Engineer: The target is a FeoA domain-containing protein from Bacteroidota: MKSAAQLKKRESSIIDSLPEGPLCVKLMEMGCLPGEPIRLLYRAPLGDPLCFEVSGYTLILRKSEAAQIRLVE

The starting nanobody, numbered sequentially, is: QVQLVESGGGLAQAGGSLRLSCAASGRTSGIYAMAWFRQPPGKEREFVAAGRWSGGSTYYADSVKGRFTISRDNAKNTVYLQMNSLKPEDTAVYYCAALYRDYSRPRPFELYWGQGTQVTVSS

Here is the predicted structure of the unmutated complex.
């Protein structure tokens, strides 16, 4: 299963599912929802954190958080 | 702003069914998606189901797939959660949530929450 942490620079996909627990609510409040497109804009030089675009909104996630967002292929 | 009012909670037997309703009012044109969450006794609030307000894809937590169905009545601005094959572990306060989207804001997304409705499933 591909996660948001595995996206390549400028690669887009569709969010399939979110993790359970408090991170789910945090992600939804940032506009992450199943069915939303998500695109990796860049990675910090050490590979963490990652900067994404979701519906025109920029968000920064730790790699461990992004790894919990499952994508539709 | 958006107001959400849940109803339909109550007491059910294991194997039974309940239908929860969430009526949305106010600036409903800004609602992007609707979701159901639940908070079991002594546990964190957990995701149950979600769907786009415009009638797109639906998504379910693994623990409820095949048993629960989220749906919407466009004419009534109401979202439903049909809960079948209920189990004691489904006992929780169920919350409706609306993901509001307004790109005129610096932070364009906001979640609005209902008051919650208690669901109790006995054996």
């Amino acid at each position: 299963m591909k996660s948001a942490a595995q996206l390549k620079k400028r690669e887009s996909s569709i969010i399939d599912s979110l993790p359970e627990g408090p991170l789910c609510v945090k992600l939804m409040e940032m506009g992450c929802l199943p069915g939303e497109p998500i695109r990796l804009l860049y990675r910090a030089p050490l590979g963490d954190p990652l900067c994404f675009e979701v519906s025109g909104y920029t968000l920064i996630l730790r790699k461990s958080e992004a790894a919990q967002i499952r994508l539709v292929e | 702003q958006v107001q959400l009012v849940e109803s339909g909670g109550g007491l059910a037997q294991a194997g039974g069914s309940l239908r929860l309703s969430c009526a949305a009012s106010g600036r409903t044109s800004g609602i992007y998606a609707m979701a159901w969450f639940r908070q079991p006794p002594g546990k964190e609030r957990e995701f149950v189901a979600a769907g786009r307000w415009s009638g797109g894809s639906t998504y379910y937590a693994d623990s409820v797939k095949g048993r629960f169905t989220i749906s919407r009545d466009n004419a009534k601005n109401t979202v439903y959660l049909q809960m079948n094959s209920l189990k004691p572990e489904d006992t929780a306060v169920y919350y409706c949530a609306a993901l509001y989207r307004d790109y005129s804001r610096p932070r364009p997304f906001e979640l609005y929450w209902g008051q919650g409705t208690q669901v109790t499933v006995s054996s």

Analyst: Every structure and outcome here is a model's prediction, untested by experiment.

Engineer: The binder's Tyr103, in CDR3, hydrogen-bonds to the backbone of target Ser55. How does serine in its place change affinity?

Analyst: Predicted affinity is about the same, so the starting sequence remains the working design. Serine makes no steady contact, but binder Pro108 and Phe109 gain contacts with target Met30 and Glu29, perhaps compensating.

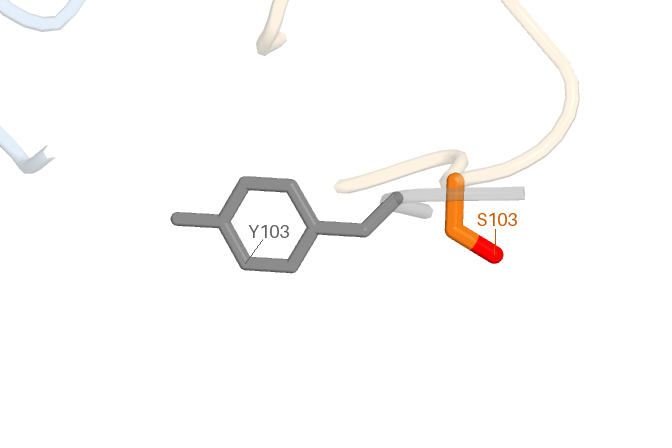
Serine (orange) in place of Tyr103 (gray), overlaid, with no target residue (otherwise blue) near enough to draw. These views use one predicted model apiece and draw its polar contacts as dashes; the discussion ignores those that don't recur across predictions.

Engineer: Binder Tyr59, in CDR2, rests on target Pro34, and Leu99, in CDR3, on target Leu33. Would it bind better or worse with glutamate at 59 and arginine at 99?

Analyst: Far worse, the model suggests, with no reliable pose. Both substitutions put charge against nonpolar side chains, so either could be responsible.

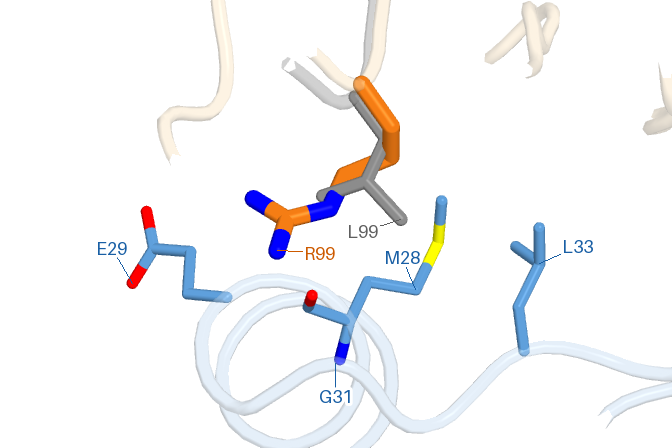
Arginine in place of Leu99, overlaid near target Met28, Glu29, Gly31 and Leu33.

Engineer: The binder's Ala33, in CDR1, only grazes the target's Leu33. Does leucine in place of Ala33 reduce binding?

Analyst: No, predicted binding increases, and this mutant becomes the working design. The leucine has no steady target contact, so the effect may be indirect. Binder Phe47 gains packing and a backbone hydrogen bond with target Glu20, and Tyr59 bonds to the backbone of target Pro34.

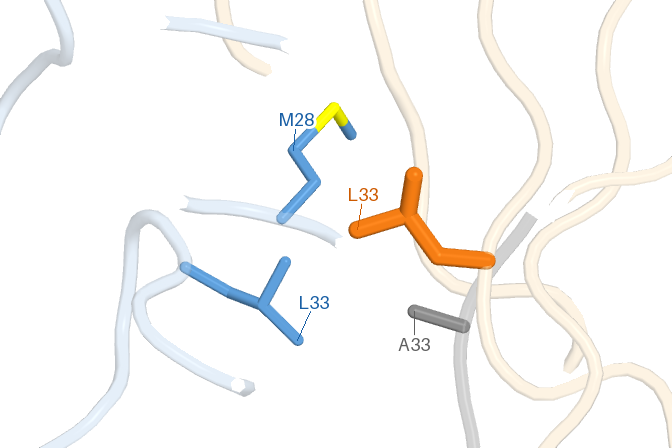
Leucine in place of Ala33, near target Met28 and Leu33.

Engineer: Binder Phe109, in CDR3, lies against target Glu29 and Gly31. Verdict on arginine there?

Analyst: Strongly detrimental in the prediction, which settles on no clear pose. Despite the nearby glutamate, a flexible, charged chain probably cannot replace a flat ring lying over glycine.

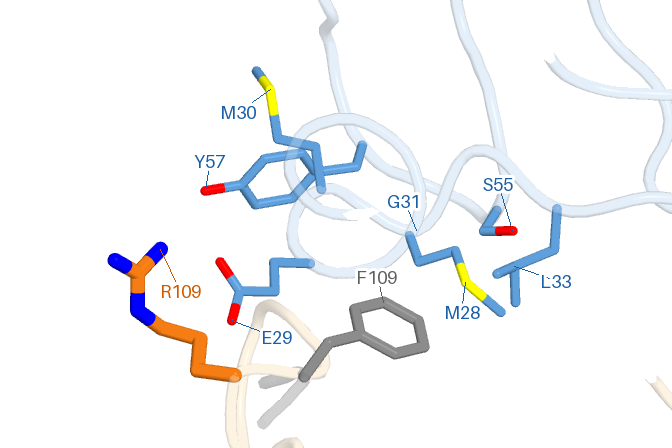
Arginine in place of Phe109, overlaid near target Glu29, Met30 and Gly31.

Engineer: Binder Tyr32, in CDR1, touches target Leu33 and hydrogen-bonds to target Glu36, while binder Leu33 has no steady partner. Gain, loss or no change from asparagine at 32 and isoleucine at 33?

Analyst: A large predicted loss, with no dependable pose. This mutant alone cannot separate the two substitutions.

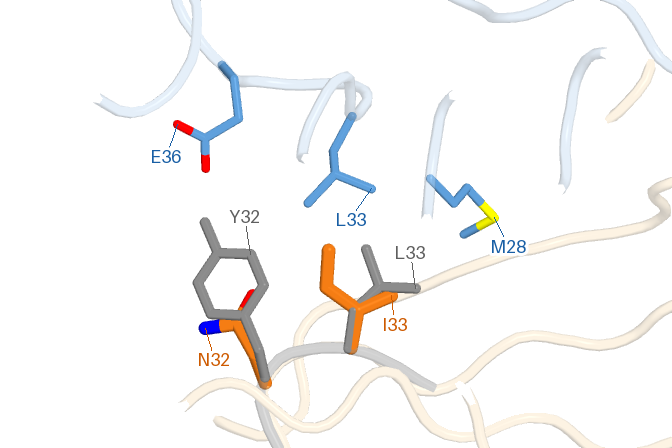
Asparagine and isoleucine in place of Tyr32 and Leu33, overlaid near target Met28, Leu33 and Glu36.

Engineer: How does phenylalanine in place of binder Tyr103, which bonds to target Ser55, change affinity?

Analyst: It probably lowers it. The ring only brushes target Ser55, Gly56 and Tyr57, and binder Phe47 and Ala61 lose hold of target Glu20. Serine also gave up the hydrogen bond, harmlessly in the starting design, so these distant losses may matter more.

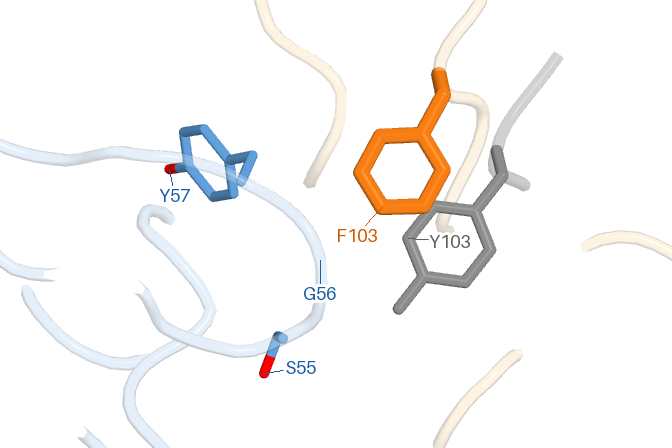
Phenylalanine in place of Tyr103, near target Ser55, Gly56 and Tyr57.

Engineer: Binder Pro108, in CDR3, sits against target Tyr57. Better or worse with threonine?

Analyst: Worse, according to the model. Threonine makes no steady contact, and the likely cost is losing the packing on that ring with nothing to replace it.

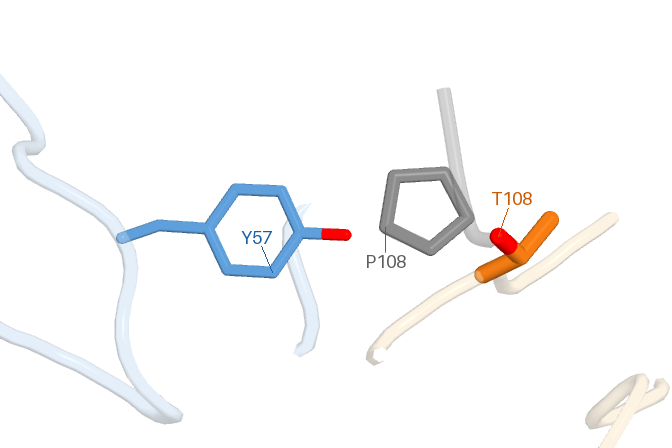
Threonine in place of Pro108, near target Tyr57.

Engineer: Binder Leu99 contacts target Leu33, and Phe109 covers target Glu29 and Gly31. Do glycine at 99 and proline at 109 reduce binding?

Analyst: Yes, predicted binding falls sharply, and the pose is uncertain. Two large nonpolar side chains go at once, and the loop's shape may change too.

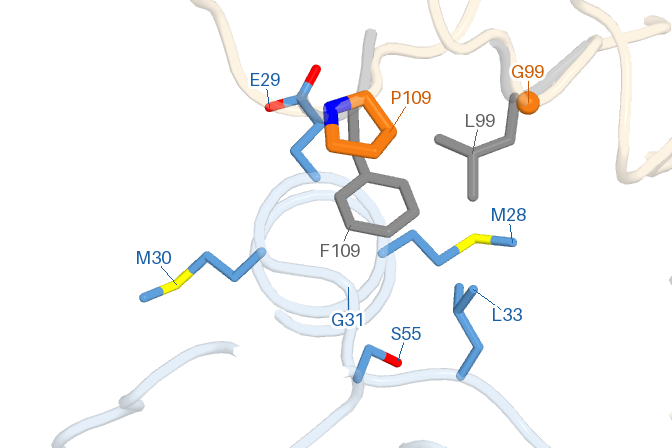
Glycine and proline in place of Leu99 and Phe109, overlaid near target Met28, Glu29, Gly31 and Leu33.

Engineer: Verdict on isoleucine alone in place of binder Leu33, which has no steady target contact?

Analyst: Predicted to be very detrimental, with no convincing pose. It would suffice to explain the earlier loss alongside asparagine at 32. Contacts give no reason, though branching next to the backbone might disturb neighbouring binder residues.

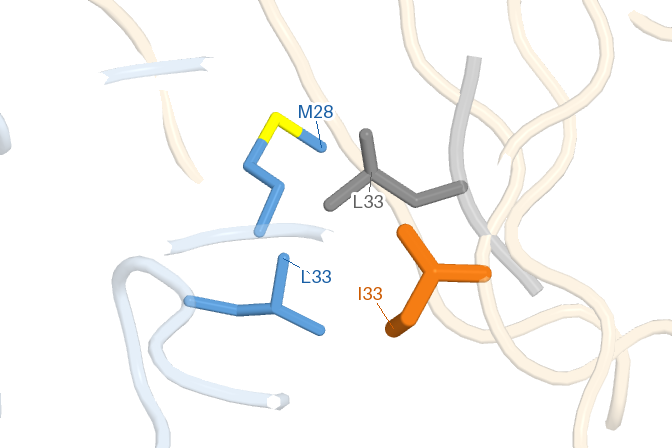
Isoleucine in place of binder Leu33, near target Met28 and Leu33.

Engineer: Binder Tyr32 meets target Leu33 and Glu36, and Tyr59 both packs on target Pro34 and bonds to its backbone. Gain, loss or no change from glutamate at 32 and phenylalanine at 59?

Analyst: A predicted gain, and both enter the working design. Glu32 has no steady contact, Phe59 still rests on target Pro34, and binder Leu111 gains a backbone hydrogen bond to target Glu29. Both tyrosines' hydrogen bonds seem dispensable, but neither substitution can be credited alone.

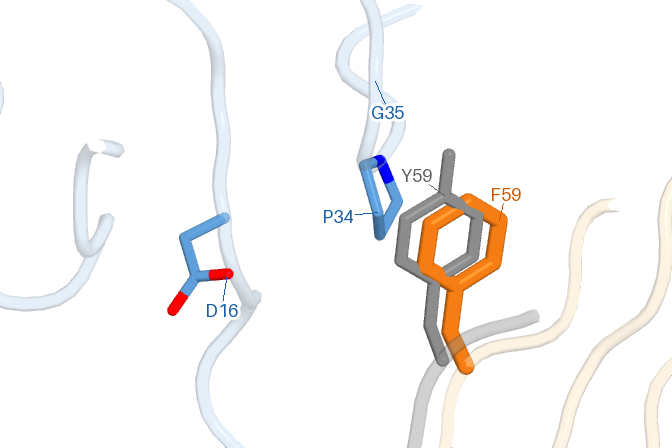
Phenylalanine in place of Tyr59, near target Asp16, Pro34 and Gly35.

Engineer: How does threonine in place of binder Phe109, over target Glu29 and Gly31, change affinity?

Analyst: Expect it to drop. Threonine hydrogen-bonds to both residues' backbones, but no longer packs on Gly31, and binder Leu99 loses target Met28. The new bonds apparently do not repay the ring's lost coverage.

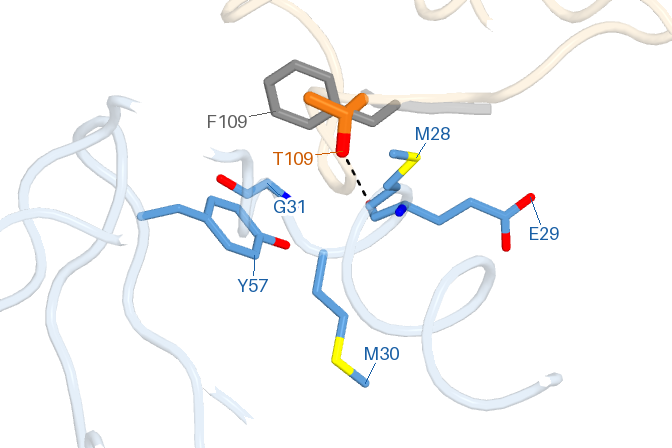
Threonine in place of Phe109, near target Glu29, Met30 and Gly31.

Engineer: Binder Leu111, in CDR3, packs against target Val25 and Glu29, and its backbone bonds to the latter. Better or worse with lysine?

Analyst: Much worse in the model, which cannot place the binder with confidence. Lysine could pair with the glutamate, but the valine probably needs a nonpolar neighbour.

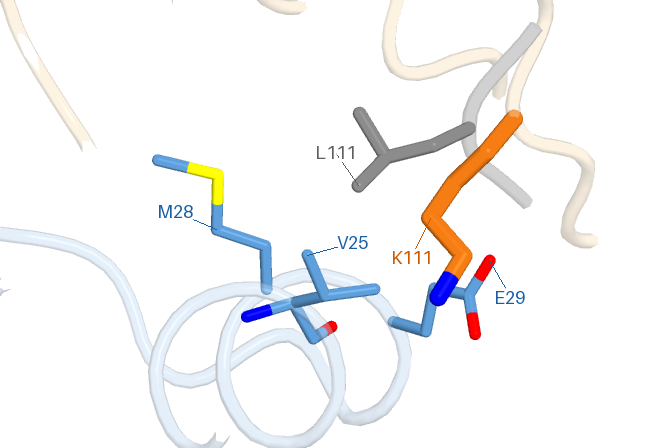
Lysine in place of Leu111, overlaid near target Val25, Met28 and Glu29.

Engineer: Binder Arg52, in CDR2, touches target Leu33, bonds to the Pro34 backbone and forms a salt bridge with Glu36. Binder Leu99 contacts target Met28 and Leu33. Do lysine at 52 and serine at 99 reduce binding?

Analyst: Yes, predicted binding drops steeply and the pose shifts. Lysine moves to target Gly35, serine bonds to target Glu36, and binder Phe37 leaves target Cys24 and Val25. Losing either the salt bridge or the leucine's packing could be the cause.

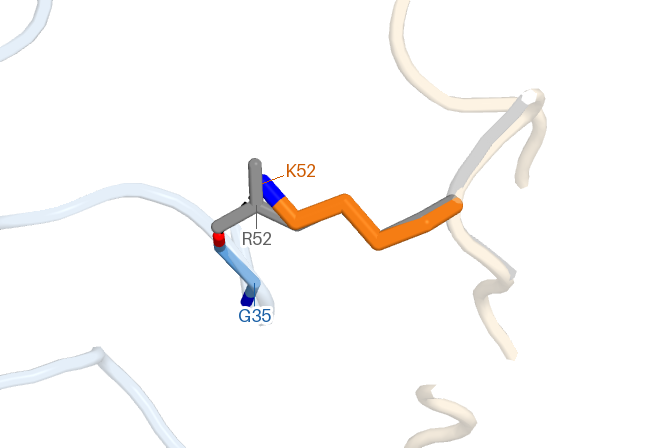
Lysine in place of Arg52, overlaid near target Gly35.

Engineer: Verdict on glutamine in place of binder Pro108, next to target Tyr57?

Analyst: Computed to be neutral, so proline stays. Glutamine hardly reaches target Glu29, but binder Arg107 takes over the packing on target Tyr57, which may explain why it fares better than threonine.

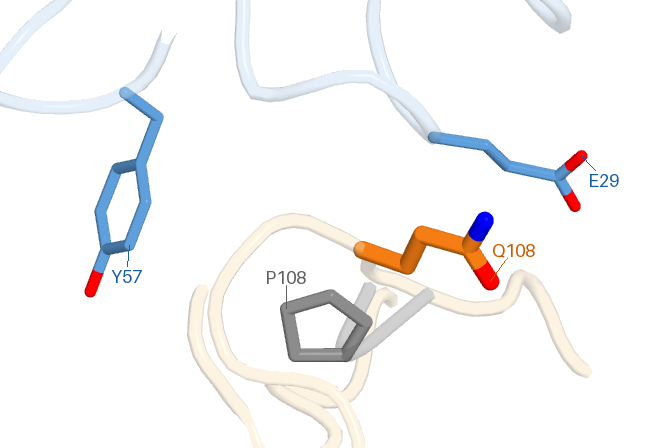
Glutamine in place of Pro108, near target Glu29 and Tyr57.

Engineer: Binder Pro106, in CDR3, has no steady target contact. Gain, loss or no change from asparagine?

Analyst: A predicted gain, and it joins the working design. Asparagine only skims target Met30. Elsewhere, binder Ser63 replaces Asp62 in hydrogen bonding to target Glu20, removing a close pairing of negative charges. That may help, though the contacts do not show how position 106 causes it.

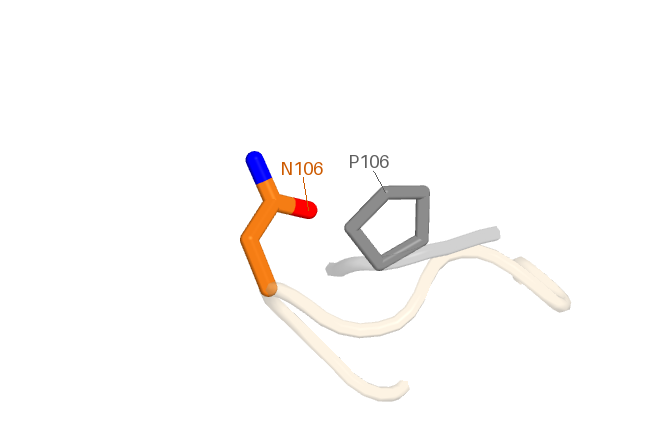
Asparagine in place of Pro106, with no target residue near enough to draw.

Engineer: Binder Phe59 rests on target Pro34, and Leu99 on target Met28, Glu29 and Leu33. How do asparagine at 59 and histidine at 99 change affinity?

Analyst: They probably lower it greatly, and no trustworthy pose emerges. Both make nonpolar contacts more polar, and their effects cannot be separated.

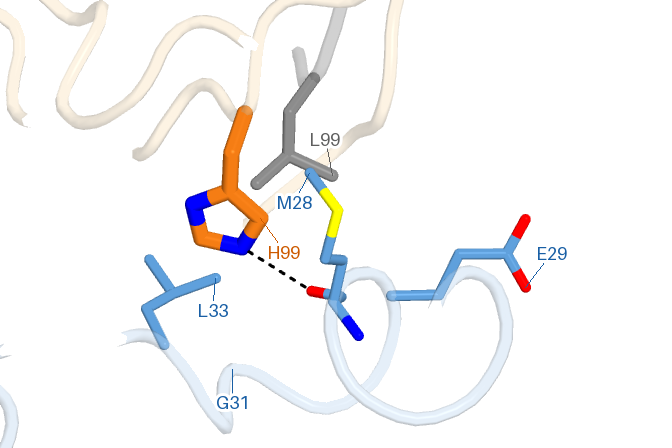
Histidine in place of Leu99, near target Met28, Glu29, Gly31 and Leu33.

Engineer: Binder Phe109 covers target Glu29 and Gly31, with a backbone hydrogen bond to the glutamate. Better or worse with tyrosine?

Analyst: Neither, predicted binding is similar, and phenylalanine stays. Tyrosine keeps all those contacts, suggesting that the aromatic ring is what counts.

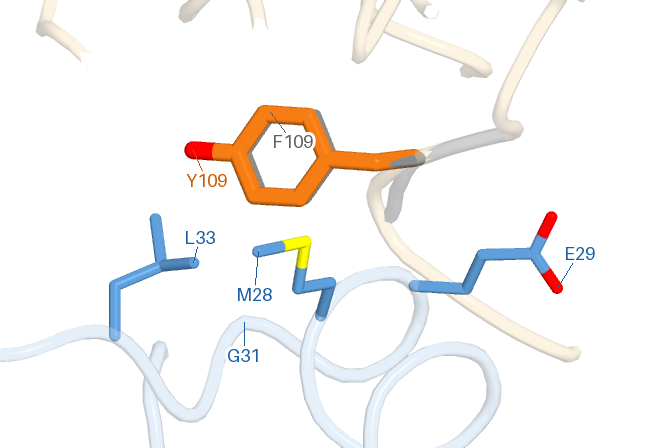
Tyrosine in place of Phe109, near target Met28, Glu29, Gly31 and Leu33.

Engineer: Does tyrosine in place of binder Leu99, against target Met28, Glu29 and Leu33, reduce binding?

Analyst: Yes, heavily, in the prediction. Tyrosine still reaches target Met28 and Leu33, but the pose shifts, binder Phe47 loses target Glu20, and Arg52 loses target Leu33. The ring probably fits poorly in the space leucine fills.

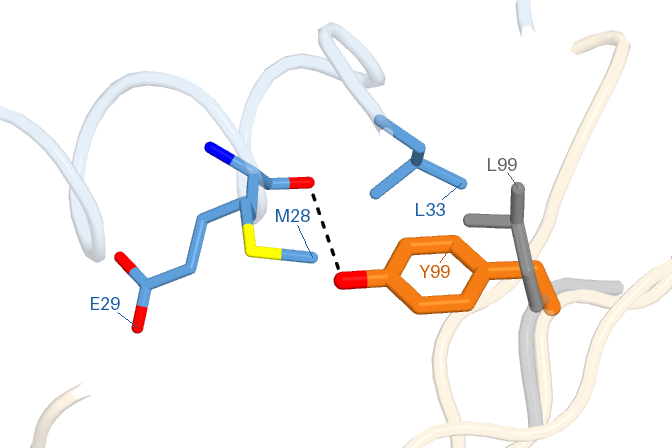
Tyrosine in place of Leu99, overlaid near target Met28, Glu29 and Leu33.

Engineer: Which design comes out best overall?

Analyst: The one carrying Glu32, Leu33, Phe59 and Asn106, predicted to bind far better than the start, with a confidently modelled interface: QVQLVESGGGLAQAGGSLRLSCAASGRTSGIELMAWFRQPPGKEREFVAAGRWSGGSTFYADSVKGRFTISRDNAKNTVYLQMNSLKPEDTAVYYCAALYRDYSRNRPFELYWGQGTQVTVSS

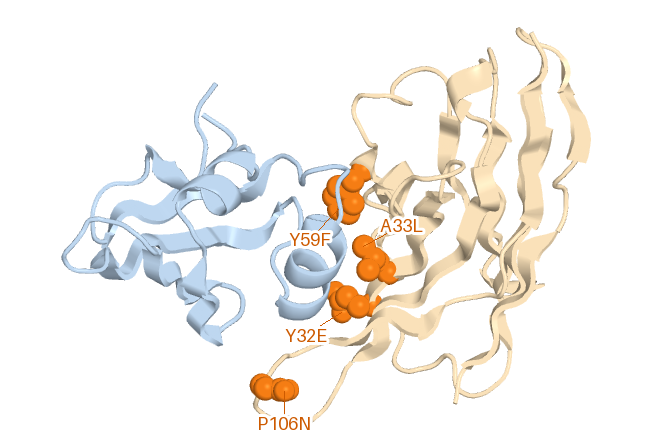
The final complex, target pale blue and binder pale orange, with substituted side chains as orange spheres.

Engineer: What does this target want from a binder?

Analyst: The predictions favor nonpolar cover for its helical Cys24, Val25 and Met28 and its loop residue Leu33, supplied by binder framework residues Phe37, Phe47 and Trp113, with leucines at 99 and 111. They favor an aromatic ring at 109 over target Glu29 and Gly31, and packing against target Tyr57. Phe59 covers target Pro34, though it was never varied alone.

Around that core, the model pairs binder Arg52, Arg107 and Asp62 with target Glu36, Glu29 and Arg70 respectively, while Phe47 and Ser63 hydrogen-bond to target Glu20. It also favors leucine at binder position 33 and asparagine at 106, despite little direct contact.

The predictions argue against positive charge at 109 or 111, trading the ring at 109 for hydrogen bonds, and isoleucine at 33. Every mutant that replaces Leu99 fares far worse, although only tyrosine is tried on its own.